# Redesigning an antibody Fv against a DUF2325 protein

The target was a DUF2325 domain-containing protein from Bacillota.

Target sequence: MKQAIIYARGRKRGRLQEQIAICKLFAKCNGYRAVRVVCQTGSFPAIRKLACHSAENIIVASPSVLGSPAHFLARRTKFNLMGKRVLIATKEEVR

Starting Fv, with each chain numbered sequentially: VH: QVQLKQSGAELMKPGASVKISCKATGYTFTRYFMEWVKQRPGHGLEWIGEINPKNGNTNYNEKFKGKATLTADTSSNTAYMQLSSLTSEDSAVYYCARENRVLKGGRYHFIMDFWGQGTSVTVSS VL: DIQLTQSPASLSASVGETVTITCRASGNIEDMLAWYQQKQGKSPQLLVYNANILADGVPSRFSGSGSGTQYSLKINSLQPEDFGNYYCQHDIESPLTFGGGTKLELK

Backbone model:
Amino acid sequence: MKQAIIYARGRKRGRLQEQIAICKLFAKCNGYRAVRVVCQTGSFPAIRKLACHSAENIIVASPSVLGSPAHFLARRTKFNLMGKRVLIATKEEVR
Amino acid sequence: QVQLKQSGAELMKPGASVKISCKATGYTFTRYFMEWVKQRPGHGLEWIGEINPKNGNTNYNEKFKGKATLTADTSSNTAYMQLSSLTSEDSAVYYCARENRVLKGGRYHFIMDFWGQGTSVTVSS
Amino acid sequence: DIQLTQSPASLSASVGETVTITCRASGNIEDMLAWYQQKQGKSPQLLVYNANILADGVPSRFSGSGSGTQYSLKINSLQPEDFGNYYCQHDIESPLTFGGGTKLELK
Repeated sequence: MKQAIIYARGRKRGRLQEQIAICKLFAKCNGYRAVRVVCQTGSFPAIRKLACHSAENIIVASPSVLGSPAHFLARRTKFNLMGKRVLIATKEEVR
Repeated sequence: QVQLKQSGAELMKPGASVKISCKATGYTFTRYFMEWVKQRPGHGLEWIGEINPKNGNTNYNEKFKGKATLTADTSSNTAYMQLSSLTSEDSAVYYCARENRVLKGGRYHFIMDFWGQGTSVTVSS
Repeated sequence: DIQLTQSPASLSASVGETVTITCRASGNIEDMLAWYQQKQGKSPQLLVYNANILADGVPSRFSGSGSGTQYSLKINSLQPEDFGNYYCQHDIESPLTFGGGTKLELK
């Protein structure tokens, strides 16, 4: 089974739990093992933590978790260069 | 009404393999993951892994990779766990449990809401 | 892996007393904690999920609380049927792990 990190970021704890639940459902439905969950309540994304983990897949609930549209594209590209795939947990797979 | 019925107790010799069954009734078998849990006196509860009966995909606790093999038969609505190369460390009660997704307070929660009665495996020395 | 440490390991109490069992996680589990009751010779039964939500059919004398790494199960006004073992469990990430358990015995 492919390994993934779930990344949740927000100002409120309820928003983090919602993101985690969405990402866990996506992972279970698409054959990913969520081996680490990284949560952040600040405005600054924890990019280093994600980049240093051995898991090849990063699951986020939406692109905005990784910042503005421009920041998302830049960060996804950086992760891709490091051999990591960014996955957006969408409604495409419903159980 | 949801029910998980497990196969009966097993007395096994070291080095053998055993296959435990968990028959599901009262719900749509393929819509819910099946969890497996080990209980030894003095070691509490340990999660072994889970299977999606719809497609056979499994997720194992790394500790049990190579020891446990999870399968599901959708024609009989039965999940199976095989334990290989048995040792005294494998003597335990083994449970299957259904994982449900519930919506509460605007969020989804994953819970083990129904459990089998347990299967005792004893490995003689 | 996230480890859960329960305390106390055992506890004696009388019917009518109020008891509290604690569960400490080795890392933040974002309230993704469940409590189970297991009576002698029976399978575990879900009591609480998401730290503080009672499962269907669980008496209101049970309550869960906590956040981050520190969680508790409180049982008000103990009844004879409440004696047995209690386990916490997290499901924030793989693998799921359980606490070591708390045995609640009649004094």

All structures and outcomes here are computational predictions, untested by experiment.

## Trial 1: heavy F33Y + heavy R101L

Heavy F33 rested against the target's K28, and heavy R101 against L25. The paired change was predicted to hurt binding. Y33 added a hydrogen bond to the K28 backbone, but L101 only grazed L25 and V94. The shorter reach at 101 may have outweighed the new bond.

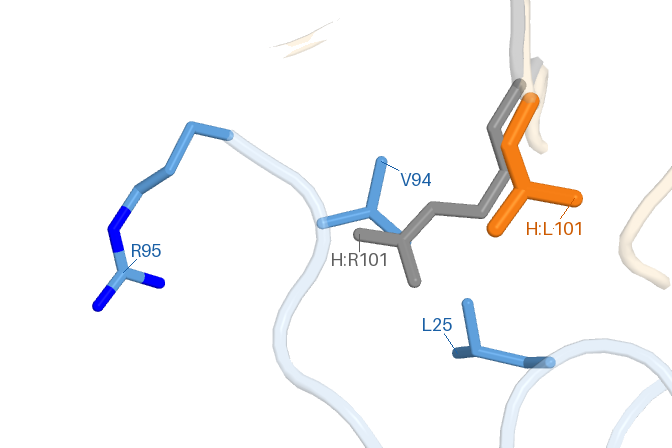
Heavy R101L beside L25, V94 and R95, with the old side chain gray, the new one orange and target residues blue. Throughout, dashed lines are the polar contacts of just the one model drawn; the discussion ignores those that don't recur across predictions.

## Trial 2: light M32F

Light M32, in CDR-L1, touched the target's I20. With M32F, predicted binding improved, and this design became the incumbent. Phenylalanine kept I20 and also reached Q17 and K24, so its broad ring probably covered that helix face more fully.

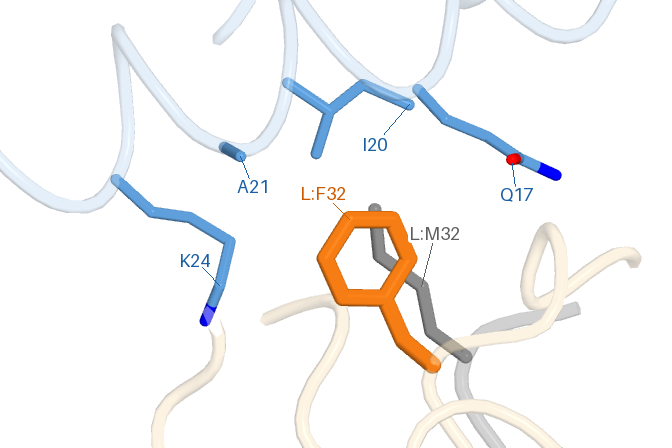
Light M32F with target residues Q17, I20, A21 and K24.

## Trial 3: heavy F33N + heavy F110L + light E93G

Heavy F33 met the target's K28, while heavy F110 spanned K24, L25 and K28. Light E93 lay along V35 and R36 and hydrogen-bonded to the V37 backbone. The variant was predicted to bind far worse. N33 and G93 hardly reached the target, and L110 lost K24. Shrinking all three probably removed too much packing, although heavy Y108 picked up L25.

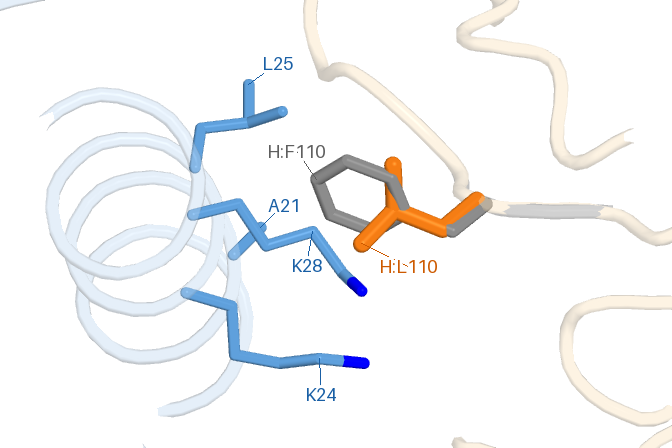
Heavy F110L with target residues A21, K24, L25 and K28.

## Trial 4: heavy N59D + heavy R107V

Heavy N59 sat against the target's R33, and heavy R107 hydrogen-bonded to Q17. Modelled engagement remained about steady, so the incumbent stayed. D59 formed a salt bridge with R33, V107 touched E18, and light N50 replaced light D31 as a partner for Q17. Gains and losses may have cancelled.

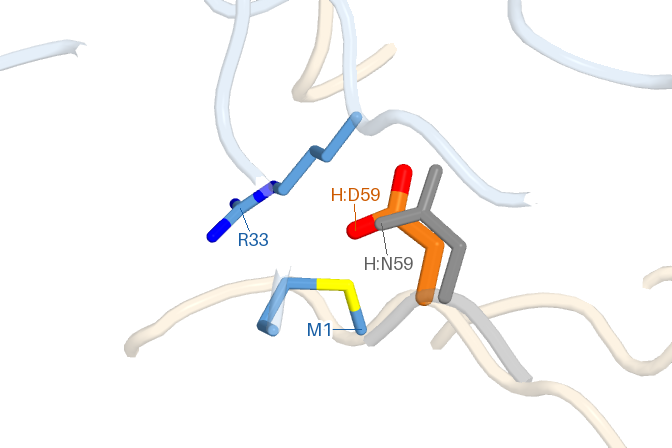
Heavy N59D with target residues M1 and R33.

## Trial 5: heavy R107Y + heavy F110L

Heavy R107 bonded to the target's Q17, and heavy F110 covered K24, L25 and K28. The substitutions left predicted binding essentially unchanged. L110 retained only K28, while Y107 spread over Q17, E18 and A21. The ring gained at one CDR-H3 position may have offset the ring lost at the other.

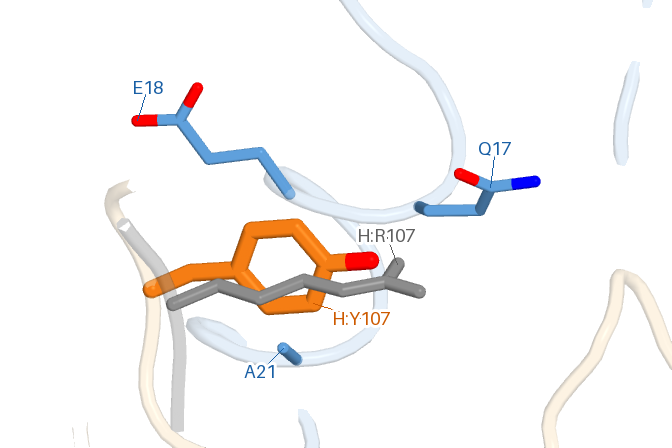
Heavy R107Y with target residues Q17, E18 and A21.

## Trial 6: heavy Y108F + heavy F110L + light I92S

Heavy Y108 skimmed the target's A21 and L25, heavy F110 covered K24, L25 and K28, and light I92 met I20 and V37. The change badly hurt predicted binding, and the complex could not be modelled reliably. Since F110L had been tolerated once, putting a small polar serine against hydrophobic I20 and V37 was a plausible cause, though not an isolated one.

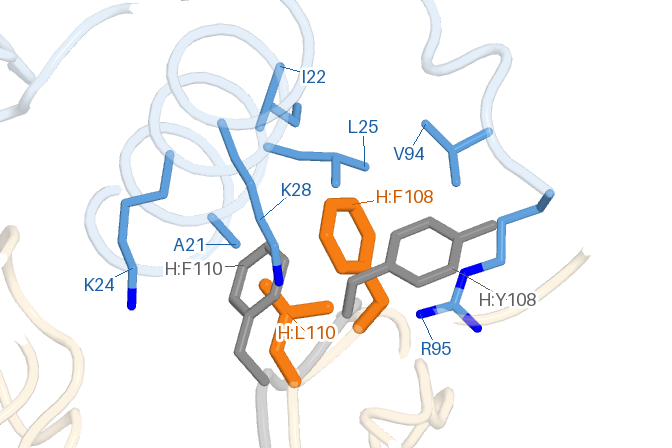
Heavy Y108F + heavy F110L with target residues A21, I22, K24, L25, K28, V94 and R95.

## Trial 7: light E30W + light I92L

Light E30 touched the target's I20 and C39, with a backbone hydrogen bond to Q17, and light I92 contacted I20 and V37. With both substitutions, computed binding improved, making a new incumbent. W30 kept the old contacts and extended to R13 and L16, while L92 matched isoleucine's partners. This largely hydrophobic patch likely suited an indole better than a carboxylate.

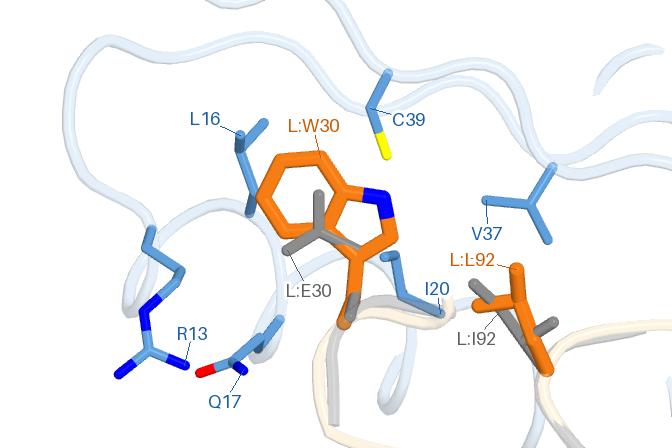
Light E30W + light I92L with target residues R13, L16, Q17, I20, V37 and C39.

## Trial 8: heavy R107N + light D91W

Heavy R107 lay across the target's Q17, E18 and A21. Light D91 held K24 through a salt bridge and a backbone hydrogen bond. The variant was expected to bind about equally. N107 kept E18 and A21, and W91 kept only the backbone bond. Light L92 slipped off I20 as light F32 gained A21. The K24 salt bridge seemed dispensable in this combination.

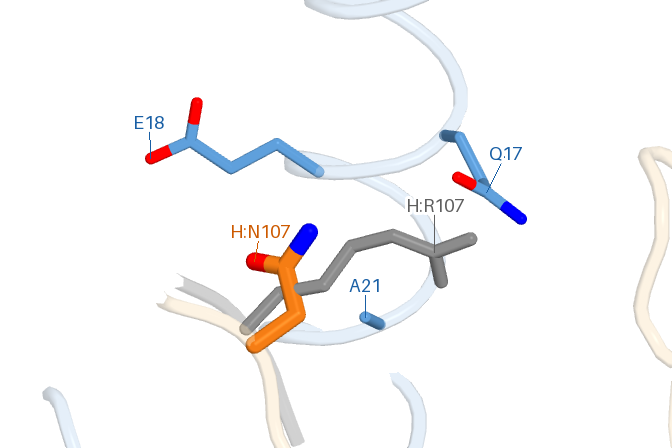
Heavy R107N with target residues Q17, E18 and A21.

## Trial 9: heavy N52Y

Heavy N52, in CDR-H2, had no consistent contact with the target. With tyrosine there, predicted engagement faded. Y52 merely brushed V94 and R95, and heavy N59 lost its contact with R33. The ring may have shifted the loop without finding a useful surface.

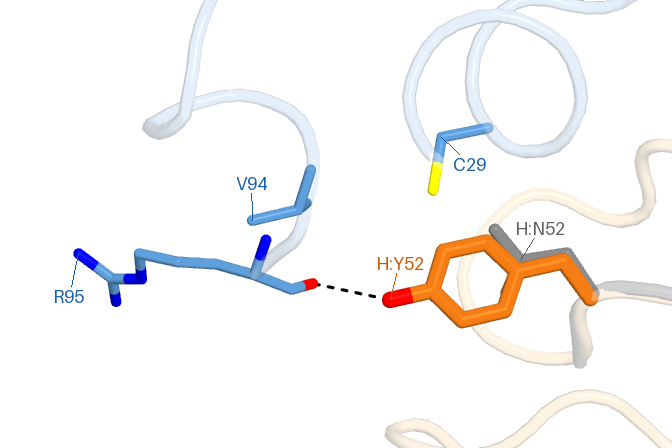
Heavy N52Y near target residues C29, V94 and R95, with the old binder superimposed on the new pose.

## Trial 10: heavy F33Y + heavy F110R + light L92N

Heavy F33 and F110 both met the target's K28, with F110 also on K24 and L25. Light L92 touched I20 and V37. The substitutions sharply weakened predicted binding, leaving no trustworthy model of the complex. Arginine would bring positive charge near two lysines, and asparagine a polar group onto a hydrophobic patch, so either might have contributed.

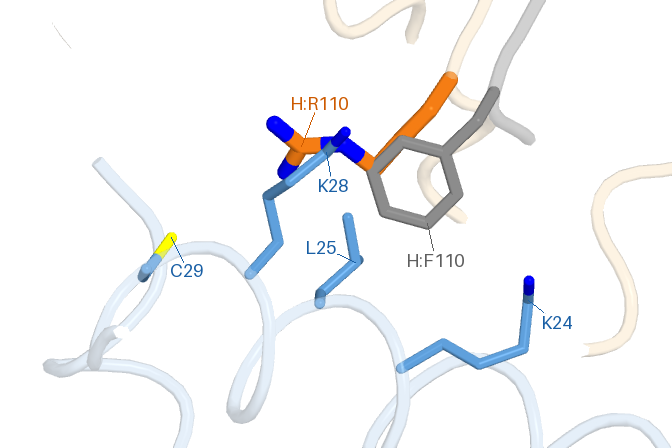
Heavy F110R with target residues K24, L25, K28 and C29.

## Trial 11: heavy E99D + light D31Q + light L92Y

Heavy E99 formed a salt bridge with the target's K28. Light D31 formed one with R13 and hydrogen-bonded to Q17, while light L92 contacted I20 and V37. The change hurt predicted binding severely. D99 still paired with K28, joined by heavy E35, but Q31 lost the R13 bridge and Y92 kept only V37. The lost charge pair and a poorly fitting ring were both suspects.

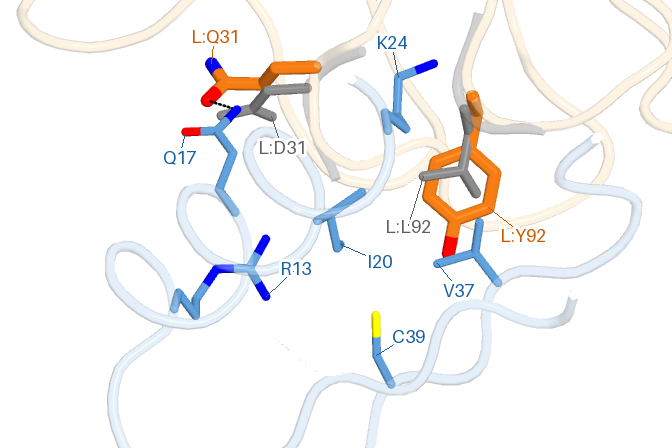
Light L92Y + light D31Q with target residues R13, Q17, I20, K24, V37 and C39.

## Trial 12: heavy F33W + heavy E50Y + heavy N52Y

Heavy F33 leaned on the target's K28, heavy E50 formed a salt bridge with it, and heavy N52 had no stable partner. With these three, modelled binding improved, and the variant became the incumbent.

W33 covered L25, K28 and C29 and hydrogen-bonded to the K28 backbone. Y50 only skimmed K28 and Y32, but heavy E35 supplied a replacement salt bridge. Y52 now met C29, heavy N55 bonded to the C29 backbone, and heavy N57 reached G31. N52Y alone had scored poorly, so the rings probably worked together around the end of this helix.

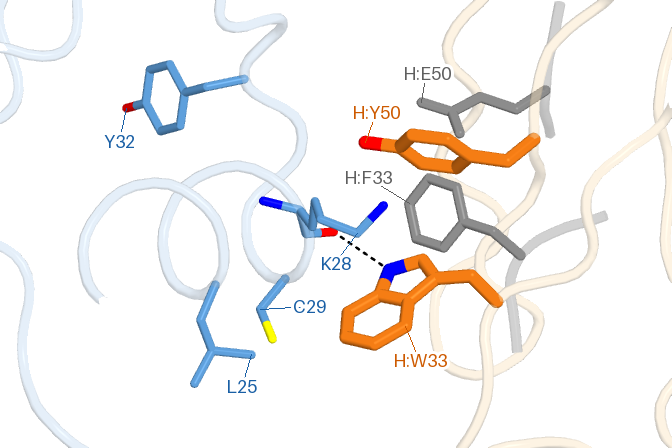
Heavy F33W + heavy E50Y with target residues L25, K28, C29 and Y32.

## Trial 13: light L92I

Light L92 sat against the target's I20 and V37. The isoleucine variant was predicted to bind about equally, and leucine stayed. Both isomers made the same contacts, suggesting that E30W had driven the gain in trial 7.

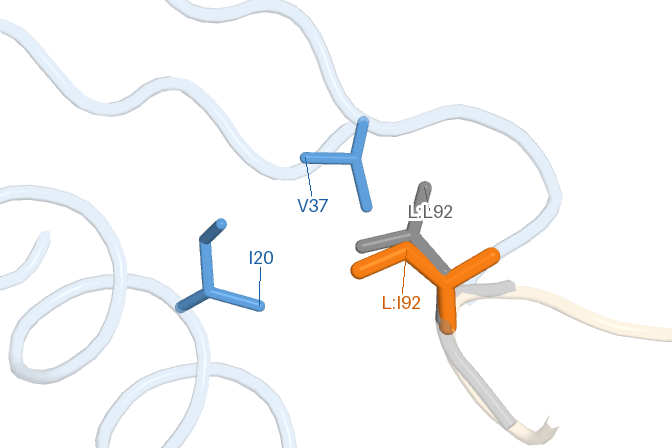
Light L92I with target residues I20 and V37.

## Trial 14: heavy N59H + heavy R107A + light L92Y

Heavy N59 touched the target's R33, heavy R107 engaged Q17 and E18, and light L92 met I20 and V37. Computed engagement fell steeply. H59 kept R33, A107 scarcely reached A21, and Y92 again lost I20. Heavy W33 and Y52 also shed contacts. Other replacements at 107 had been tolerated, so suspicion fell on an oversized tyrosine at 92, although it was never tried alone.

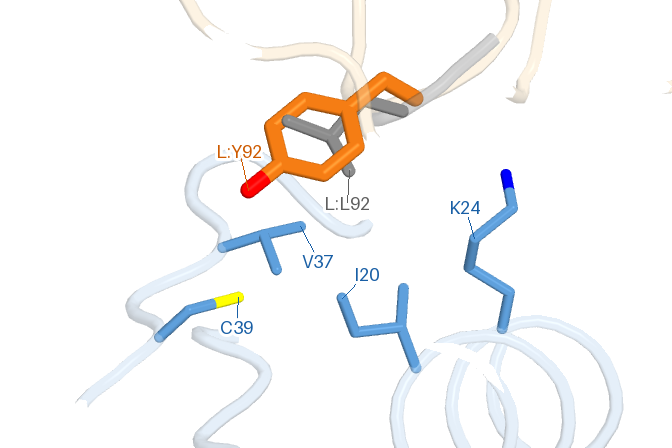
Light L92Y with target residues I20, K24, V37 and C39.

## Trial 15: heavy Y52K + heavy N55D + heavy N57F

In CDR-H2, heavy Y52 touched the target's C29, heavy N55 bonded to the C29 backbone, and heavy N57 met G31. The substitutions weakened predicted binding. K52 bonded to the C29 backbone and F57 kept G31, but D55, lacking an amide to donate a hydrogen bond, disengaged. Heavy W33 lost L25 and its bond to K28, suggesting that the aromatic cluster had been disturbed.

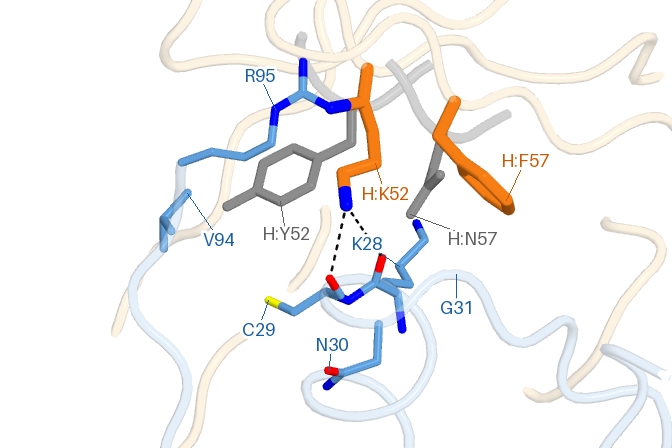
Heavy Y52K + heavy N57F with target residues K28, C29, N30, G31, V94 and R95.

## Trial 16: heavy R101K

Heavy R101 lay against the target's L25 and hydrogen-bonded to the V94 backbone. The change was roughly neutral for predicted binding. Lysine kept L25 without the bond, so a long side chain likely mattered more than the guanidinium group.

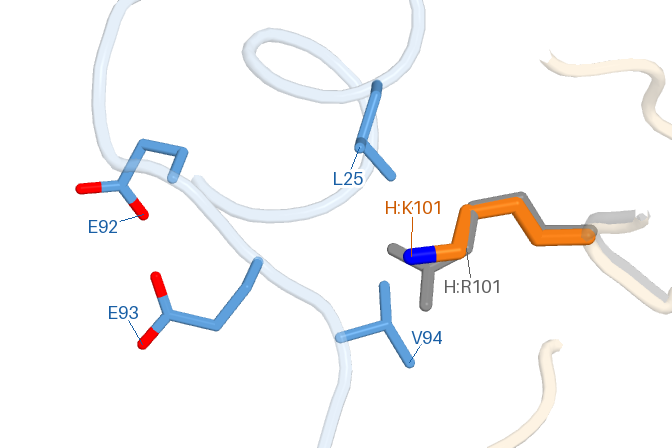
Heavy R101K with target residues L25, E92, E93 and V94.

## Trial 17: light E93S

Light E93 ran along the target's V35 and R36 and bonded to the V37 backbone. With E93S, computed binding held about steady. Serine made only glancing contact from A34 to V37, so glutamate's interactions apparently contributed little.

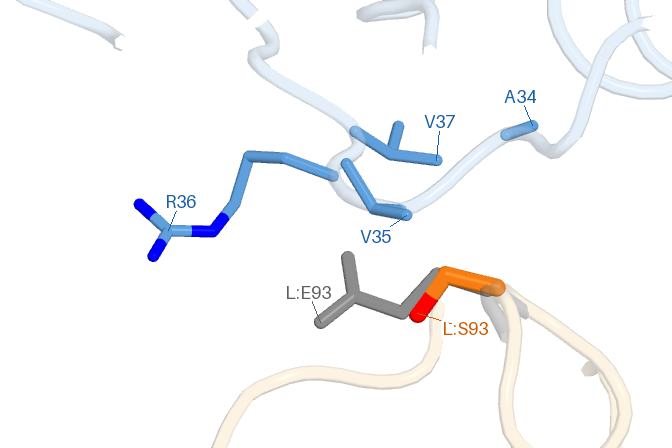
Light E93S with target residues A34, V35, R36 and V37.

## Trial 18: heavy Y50N

Heavy Y50 made only light contact with the target's K28 and Y32. The asparagine variant was predicted to bind far worse. N50 found no steady partner, and heavy W33 left L25 and K28 and touched M1. Tyrosine had probably been holding the tryptophan in place, a role that its own sparse target contacts concealed.

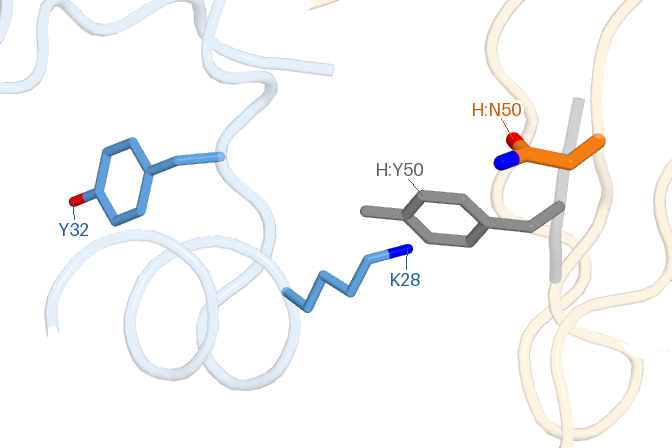
Heavy Y50N with target residues K28 and Y32.

## What the predictions favor

The best design came from trial 12. It carried heavy F33W + E50Y + N52Y and light E30W + M32F + I92L, and was predicted to bind far better than the start, with a confidently modelled interface.

Final sequences: VH: QVQLKQSGAELMKPGASVKISCKATGYTFTRYWMEWVKQRPGHGLEWIGYIYPKNGNTNYNEKFKGKATLTADTSSNTAYMQLSSLTSEDSAVYYCARENRVLKGGRYHFIMDFWGQGTSVTVSS VL: DIQLTQSPASLSASVGETVTITCRASGNIWDFLAWYQQKQGKSPQLLVYNANILADGVPSRFSGSGSGTQYSLKINSLQPEDFGNYYCQHDLESPLTFGGGTKLELK

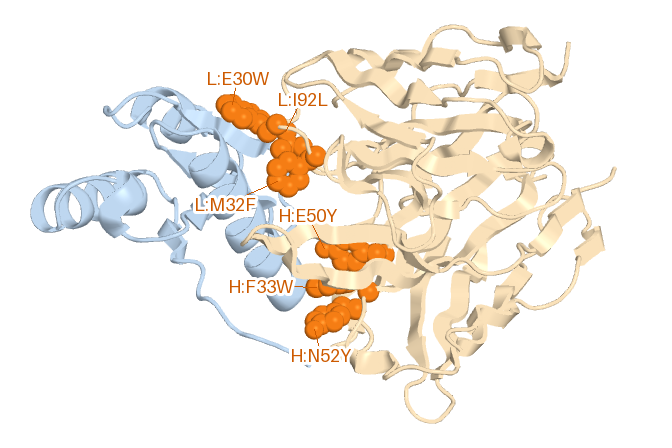
The final complex, with the target pale blue, the binder pale orange and side chains that differ from the start as orange spheres.

The predictions favor aromatic coverage along the target's helix from R13 to C29. On the light chain, that means tryptophan at 30 and phenylalanine at 32 around I20, with leucine or isoleucine at 92 against I20 and V37. On the heavy chain, it means W33, Y50 and Y52 kept together near K28 and C29, with F110 over K24, L25 and K28.

Acidic partners accompany this packing: heavy E35 and E99 for the target's K28, and light D31 for R13. Their individual value was not isolated. Heavy 101 accepts arginine or lysine, while heavy 107 and light 93 appear more flexible.

The models argue against shrinking heavy Y50 to asparagine or adding Y52 without its aromatic neighbors. Polar or bulky residues at light 92 and arginine at heavy 110 also look best avoided, though that evidence comes only from combined substitutions.